The surface this antibody Fv covers is built mostly from β-strands. It belongs to a PF10387 family protein from Bacillota, and it mixes leucine, isoleucine and proline side chains with a histidine, a lysine and a short loop bearing glutamate and threonine.

The target sequence is: MLQPKIIDVHPLPDYKLLLLFETGEKKIFDVSPYLRGAWYEKLKVASVFQTVHVSGSTVAWADGQDIAPHELYDNSTPV

The starting Fv is: VH: QITLKESGPTLVKPTQTLTLTCTVSGFSLSSYGVHWIRQPPGKALEWLGVIWSLGNKGYNAAFMSRLTITKDNSKNQVVLTMNNMDPVDTATYYCARSIRLSTYIGYWGQGTLVTVSS VL: DIQMTQSPSSLSASVGDRVTITCKASQDIYNLLAWYQQKPGKAPKLLIYDASKLHTGVPDRFSGSGYGTDFTFTISSLQPEDIATYFCQQDFTNYTTFGQGTKLEIK

A model of the two together, with the target as the first chain:
């Protein structure tokens, strides 16, 4: 089953994201488990983490890191 | 240029049903949600509800028993229907769209005053 | 429901004064707060979002700060055209909540 499309993202403290989906659902996603290896650990820097934006059906950071769309929806919790 | 405009009756009798139409331009209803917000004279803004791009609806619990929001994407129209109007429902009614982040309302219609009286 | 309480309800100040309005949320909303200006007979206008970011075209005499539950809106030097009612709004939950407003008048 395809998950709803993300339409907005807002960075929160402690490597969390507030997500808005096209269904109107707001959910919180924890990025911490994904911060492994040199590439993704760059996101630990606050100025880099704040570059998160909607990119296609997912989120991405300015340097190009992204998260699989189904993980954003499936692994987030309702506000 | 993004615009929203409310249209419908300005005078409604108690117990009647209000129907307001929001006509939008400069964006697609298949891509953005539209909010309805009202303001009684001299009082605070009250959020009524939203219809999202996929047609999912959110309503303020205080109004949900008598409130319906529908849309027609091809006509660029969002319709508010509120049953059983009462003089306390006298207010200016706005339709609105958020800016880039989803509920900060950056695009407001001009508003339409609806008076409920005998 | 998240309640937004503004203080004061009304305020008189002179041109050139520093004006401060506060907004308190009934629970943590992080920085998901906006400030609006509404002139008589007009729709609200968004001034500040995410507690402190100026919306496009808004003069820099307007500013906002705060995080969590306590937020502040400031006009650094009041101008005659700033006579309006000012509202805060939380954007954290699936429904939005507005403060009751602060009416600003010129002495």
């Amino acid at each position: 089953m395809l998950q709803p499309k993300i339409i907005d993202v807002h960075p929160l403290p402690d490597y969390k994201l507030l997500l808005l989906f096209e269904t109107g659902e707001k959910k919180i996603f924890d990025v911490s488990p994904y911060l492994r290896g040199a590439w993704y650990e760059k996101l630990k820097v606050a100025s880099v983490f704040q570059t998160v934006h909607v990119s296609g059906s997912t989120v991405a950071w300015a340097d190009g890191q992204d998260i699989a769309p189904h993980e954003l929806y499936d692994n987030s919790t309702p506000v | 240029q993004i615009t929203l405009k409310e249209s419908g009756p300005t005078l409604v009798k108690p117990t009647q049903t209000l129907t307001l139409t929001c006509t939008v331009s400069g964006f697609s209803l298949s891509s953005y949600g539209v909010h309805w917000i009202r303001q009684p004279p001299g009082k605070a803004l009250e959020w009524l509800g939203v219809i999202w791009s996929l047609g999912n609806k959110g309503y303020n619990a205080a109004f949900m028993s008598r409130l319906t929001i529908t849309k027609d994407n091809s006509k660029n129209q969002v319709v508010l229907t509120m049953n059983n109007m009462d003089p306390v429902d006298t207010a200016t009614y706005y339709c609105a769209r958020s800016i880039r982040l989803s509920t900060y309302i950056g695009y407001w219609g001009q508003g339409t005053l609806v008076t409920v009286s005998s | 429901d998240i309640q937004m309480t503004q203080s004061p309800s009304s305020l008189s100040a002179s041109v050139g004064d520093r004006v401060t309005i506060t907004c308190k949320a009934s629970q943590d909303i992080y920085n998901l707060l906006a400030w609006y200006q509404q002139k008589p007979g007009k729709a609200p206008k968004l001034l500040i979002y995410d507690a402190s970011k100026l919306h496009t075209g808004v003069p820099d005499r307007f500013s906002g700060s705060g995080y969590g539950t306590d937020f502040t809106f400031t006009i650094s030097s009041l101008q005659p055209e700033d006579i309006a009612t000012y509202f805060c709004q939380q954007d954290f939950t699936n429904y939005t909540t507005f403060g009751q407003g602060t009416k600003l008048e010129i002495k």

Residues are numbered sequentially along each chain, without an antibody numbering scheme. All structures and binding effects described here come from computation, and none has been measured.

In the starting complex, CDR-H2 lies against target residues Glu22, Thr23 and Gly24. The light chain covers the target's His10, Leu12, Pro13, Leu18 and Val79, and its CDR-L3 makes polar contacts with target Lys26. Each mutant is made from the current lead, initially the starting Fv, and compared with it.

The first mutant carries light-chain L32H in CDR-L1, where leucine rests against target His10 and Leu18. Its predicted grip on the target is greatly loosened, and the leucine stays. No reliable bound pose emerges, so contacts cannot explain the loss, although a polar ring may fit poorly where an aliphatic side chain meets Leu18.

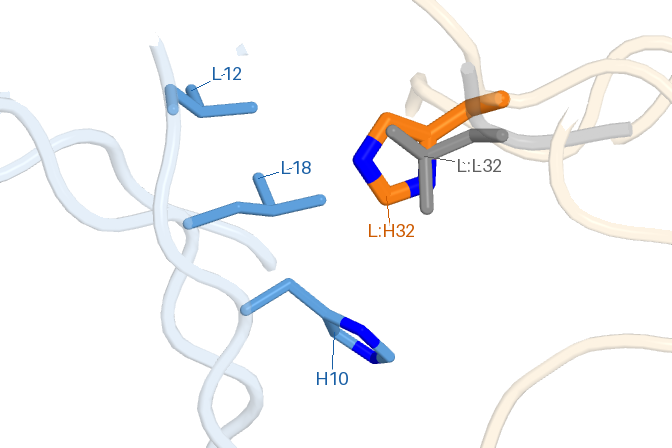
Light-chain L32H is shown with the old side chain in gray, the new one in orange, and target His10, Leu12 and Leu18 in blue. Dashes in these pictures mark polar contacts in a single prediction; the text counts only contacts that most of the models share.

Heavy-chain R100G removes a CDR-H3 arginine that only grazes target Asp8. The substitution is predicted to leave binding about the same, and it is not adopted. Glycine makes no lasting contact, which suggests that the arginine gains little from the nearby negative charge.

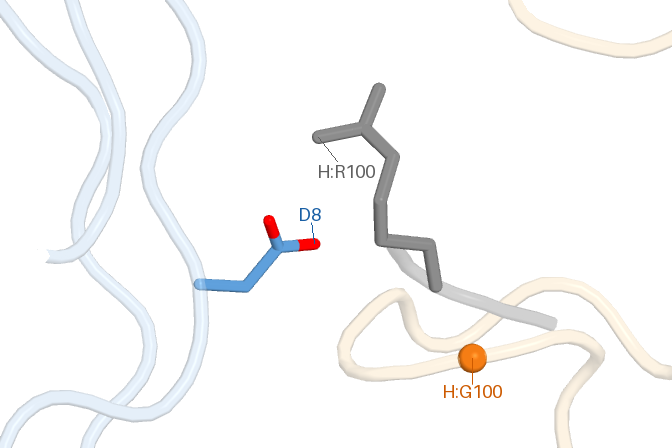
Heavy-chain R100G is shown with target Asp8.

Next along that loop, heavy-chain L101N replaces a leucine that also just brushes target Asp8. This mutant's affinity is estimated to be higher, and it becomes the current lead. The asparagine settles against target Ile7. A side chain with some polar character may suit this lightly engaged position better than pure hydrocarbon.

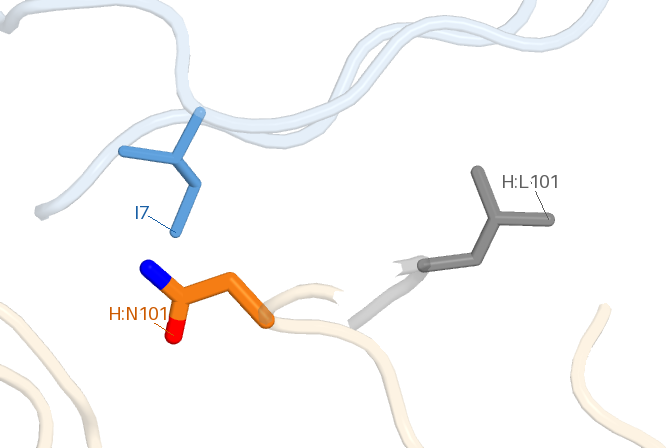
Heavy-chain L101N is shown beside target Ile7, with the old binder superimposed on the new pose.

Heavy-chain W52F shrinks the CDR-H2 ring that, in the current lead, covers target Leu20, Thr23 and Gly24. The mutant is dropped, as it is modelled to bind worse. Phenylalanine keeps Thr23 and Gly24 but misses Leu20. Heavy-chain Asn101 also parts from target Ile7, and light-chain Asp50 from target His10, so the broader indole may help seat the whole Fv.

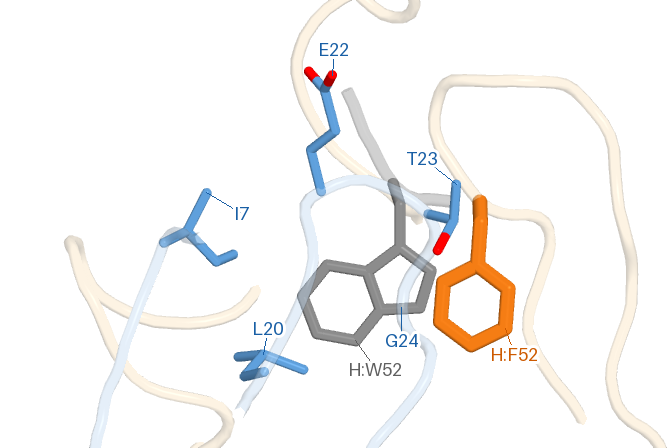
Heavy-chain W52F is shown with target Ile7, Leu20, Glu22, Thr23 and Gly24.

Light-chain T96F alters a CDR-L3 threonine with no stable target contact. If tested, it should come out ahead of the current lead, and it is carried forward. The phenylalanine also stays off the target, but heavy-chain Asn56 gains a hydrogen bond to the backbone of target Thr23, while heavy-chain Asn101 loses its packing on target Ile7. The benefit is presumably indirect, perhaps through the fit between the two variable domains.

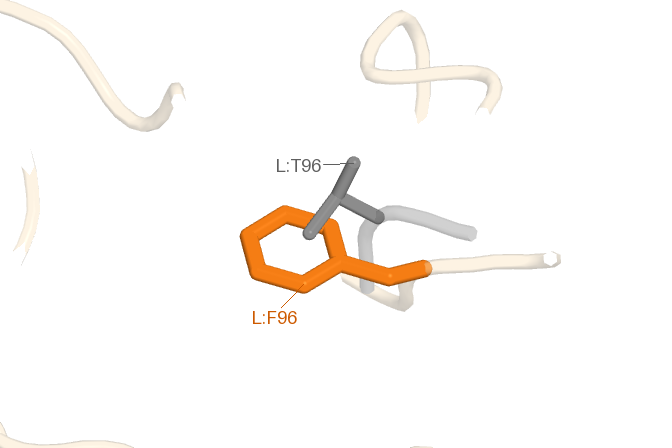
Light-chain T96F is shown, with no target residue near enough to draw.

The next mutant combines heavy-chain Y32E in CDR-H1 with light-chain N31M in CDR-L1. The tyrosine has no persistent contact with the target, while the asparagine hydrogen-bonds to target His10. The computed grip is tightened, and both substitutions enter the current lead. The glutamate remains out of contact, and the methionine packs against His10 in place of the hydrogen bond. A flexible thioether can lie well against an imidazole ring, but neither substitution can be credited separately.

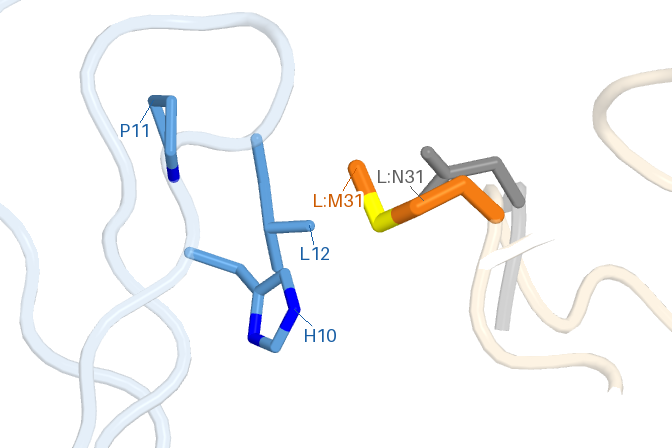
Light-chain N31M is shown with target His10, Pro11 and Leu12.

Light-chain Y95Q replaces another CDR-L3 residue that does not steadily engage the target. It is predicted to strengthen binding and is retained. Glutamine makes no regular contact either, but its neighbours rearrange theirs. Light-chain Thr93 and Asn94 give up backbone-mediated hydrogen bonds with target Lys26. Asn94 instead bonds to the backbone of target Gly24, packs against Lys26 and forms a new hydrogen bond to it. Replacing the ring may let the loop settle more favorably around the lysine.

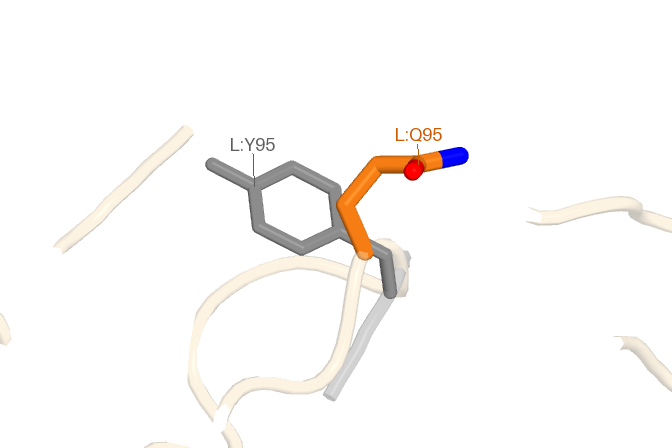
Light-chain Y95Q is shown, with no target residue within drawing range.

Heavy-chain N101M and light-chain D91Y are made together. In the current lead the asparagine again lies against target Ile7, and the CDR-L3 aspartate holds target Lys26 by a salt bridge and a backbone hydrogen bond. Estimated affinity is far lower, and neither substitution is kept. Methionine only skims target Ile7 and Asp8, tyrosine preserves the backbone bond without the salt bridge, and light-chain Asp50 stops packing against target His10. The lost charge pair is a plausible cause, though this mutant does not isolate it.

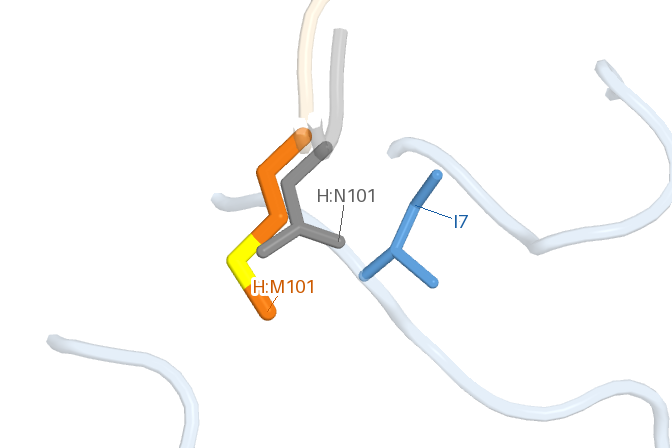
Heavy-chain N101M is shown with target Ile7.

Heavy-chain N101A and T103D both fall in CDR-H3. The asparagine touches target Ile7, while the threonine lies against target Leu20 and Lys26 and hydrogen-bonds to the lysine. The pair is set aside, with weaker binding predicted. Alanine scarcely reaches target Ile7 and Asp8. Aspartate keeps Leu20 and forms a salt bridge with Lys26, but light-chain Asn94 loses its hydrogen bond to that lysine. Another carboxylate may add little to a charge that is already paired, although the alanine could equally be responsible.

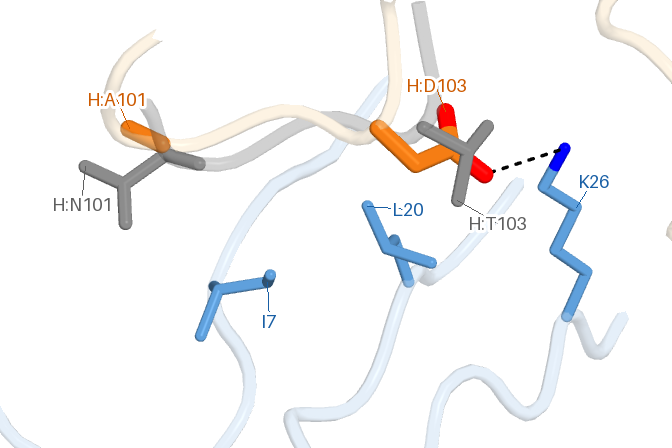
Heavy-chain T103D and N101A are shown with target Ile7, Leu20 and Lys26.

Light-chain D91W changes only the aspartate paired with target Lys26. It is expected to fall far behind the current lead, so the aspartate remains. The backbone hydrogen bond survives, but the salt bridge disappears, heavy-chain Thr103 lets go of Lys26, and heavy-chain Asn56 loses its bond to target Thr23. As with the tyrosine-bearing mutant, lost charge and added bulk probably both contribute.

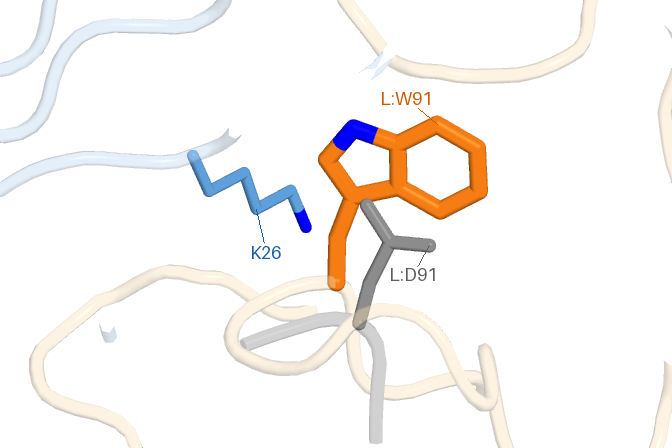
Light-chain D91W is shown with target Lys26.

Heavy-chain L54R puts a positive charge in CDR-H2, where leucine leans on target Glu22. The modelled grip stays much as it was, and the current lead is unchanged. Arginine forms a salt bridge with Glu22 and reaches target Pro4. The cost of desolvating and ordering a long charged side chain may cancel what these contacts offer.

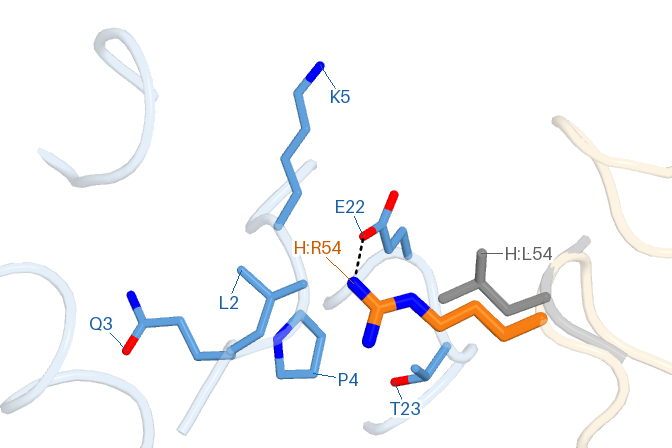
Heavy-chain L54R is shown with nearby target residues including Pro4, Glu22 and Thr23.

Light-chain D50L replaces a CDR-L2 aspartate that now both touches target His10 and hydrogen-bonds to it. The substitution is predicted to weaken binding and is discarded. Leucine still meets the histidine but cannot supply the hydrogen bond, and light-chain Phe92 loses contact with target Leu18. The histidine appears to need a polar partner at this position.

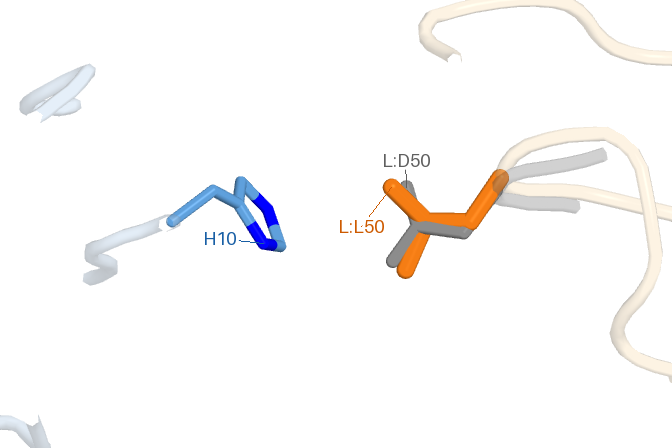
Light-chain D50L is shown with target His10.

Light-chain Y30R exchanges the CDR-L1 tyrosine lying over target Leu12 and Pro13. Affinity is estimated to be much lower than that of the current lead, which keeps its tyrosine. The mutant cannot be placed on the target with confidence, so its contacts are unknown. Aromatic rings commonly stack well on proline, and arginine is probably a poor substitute on this nonpolar patch.

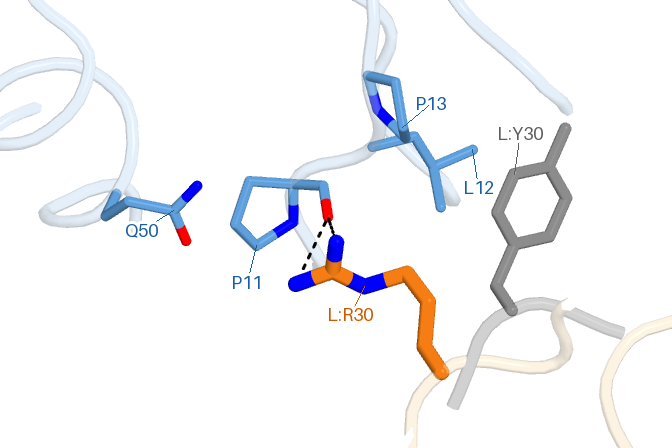
Light-chain Y30R is shown with target Pro11, Leu12, Pro13 and Gln50.

Heavy-chain N101Y enlarges the residue resting on target Ile7. The prediction is no real gain or loss, and asparagine stays. Tyrosine makes only glancing contact with target Ile7, Asp8 and Leu20, so close packing on Ile7 seems dispensable. Like asparagine, and unlike the starting leucine, it carries a polar group, which may be why it is tolerated.

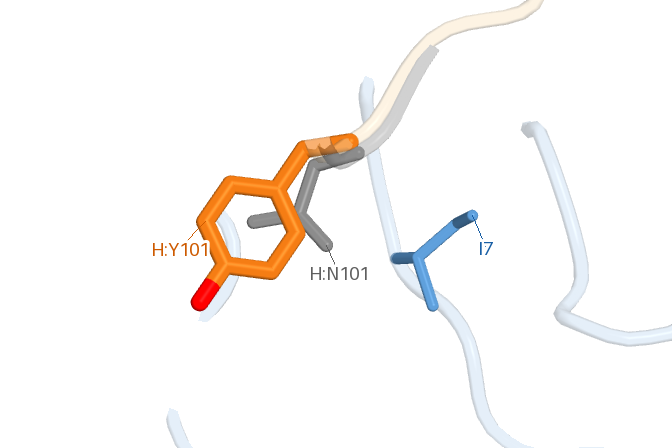
Heavy-chain N101Y is shown with target Ile7.

Light-chain L32Y places a large ring where the current lead's leucine touches target Leu18. If tested, it should finish far behind, and it is not adopted. Tyrosine contacts both Leu18 and target His10, but light-chain Asp50 loses its hydrogen bond and packing with that histidine. Since L32H also fares badly, the site probably has room for a compact aliphatic side chain and not for a rigid ring.

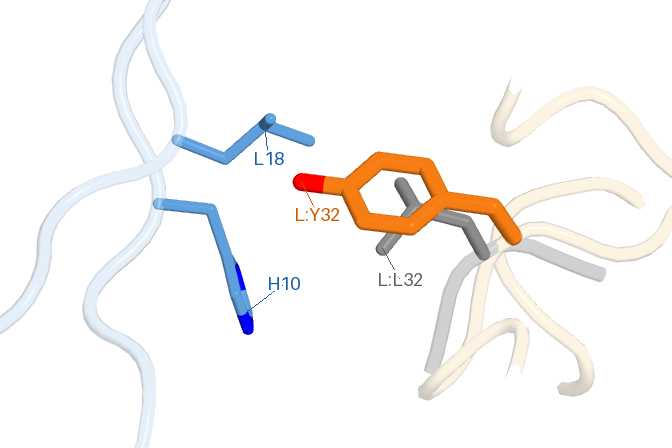
Light-chain L32Y is shown with target His10 and Leu18.

The best design of the series carries heavy-chain Y32E and L101N with light-chain N31M, Y95Q and T96F. It is predicted to bind far better than the starting Fv, and its interface is modelled with confidence.

Its sequence is: VH: QITLKESGPTLVKPTQTLTLTCTVSGFSLSSEGVHWIRQPPGKALEWLGVIWSLGNKGYNAAFMSRLTITKDNSKNQVVLTMNNMDPVDTATYYCARSIRNSTYIGYWGQGTLVTVSS VL: DIQMTQSPSSLSASVGDRVTITCKASQDIYMLLAWYQQKPGKAPKLLIYDASKLHTGVPDRFSGSGYGTDFTFTISSLQPEDIATYFCQQDFTNQFTFGQGTKLEIK

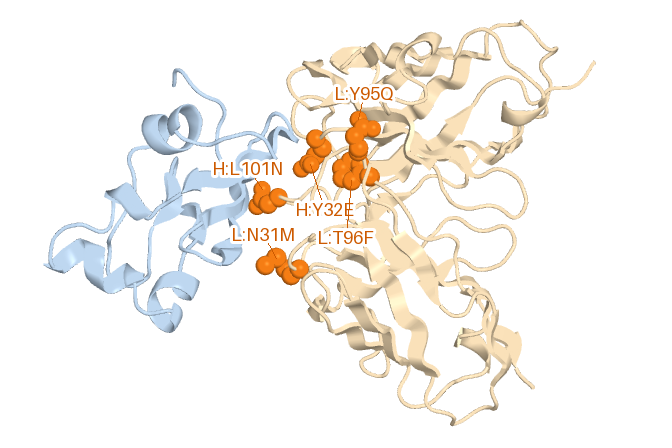
The final complex is shown with the target in pale blue, the binder in pale orange, and side chains that differ from the start as orange spheres.

The predictions favor a binder organized around the target's Lys26 and His10. The lysine is best served by a carboxylate at light-chain Asp91, supported by the neutral polar side chains of heavy-chain Thr103 and light-chain Asn94. The histidine takes a hydrogen bond from light-chain Asp50, with light-chain Met31 packed alongside. Nonpolar contacts depend on shape: light-chain Leu32 against target Leu18, the ring of light-chain Tyr30 over target Leu12 and Pro13, and the indole of heavy-chain Trp52 across target Thr23 and Gly24. Behind the contact surface, light-chain Gln95 and Phe96 are favored, apparently for indirect reasons.

There is more latitude at heavy-chain positions 54 and 100, and heavy-chain position 101 accepts asparagine or tyrosine. The predictions argue against rings at light-chain positions 32 and 91, arginine at light-chain position 30, leucine at light-chain position 50 and a smaller ring at heavy-chain position 52. They favor preserving the existing salt bridge to target Lys26, while neither mutant that adds a new salt bridge is predicted to bind better.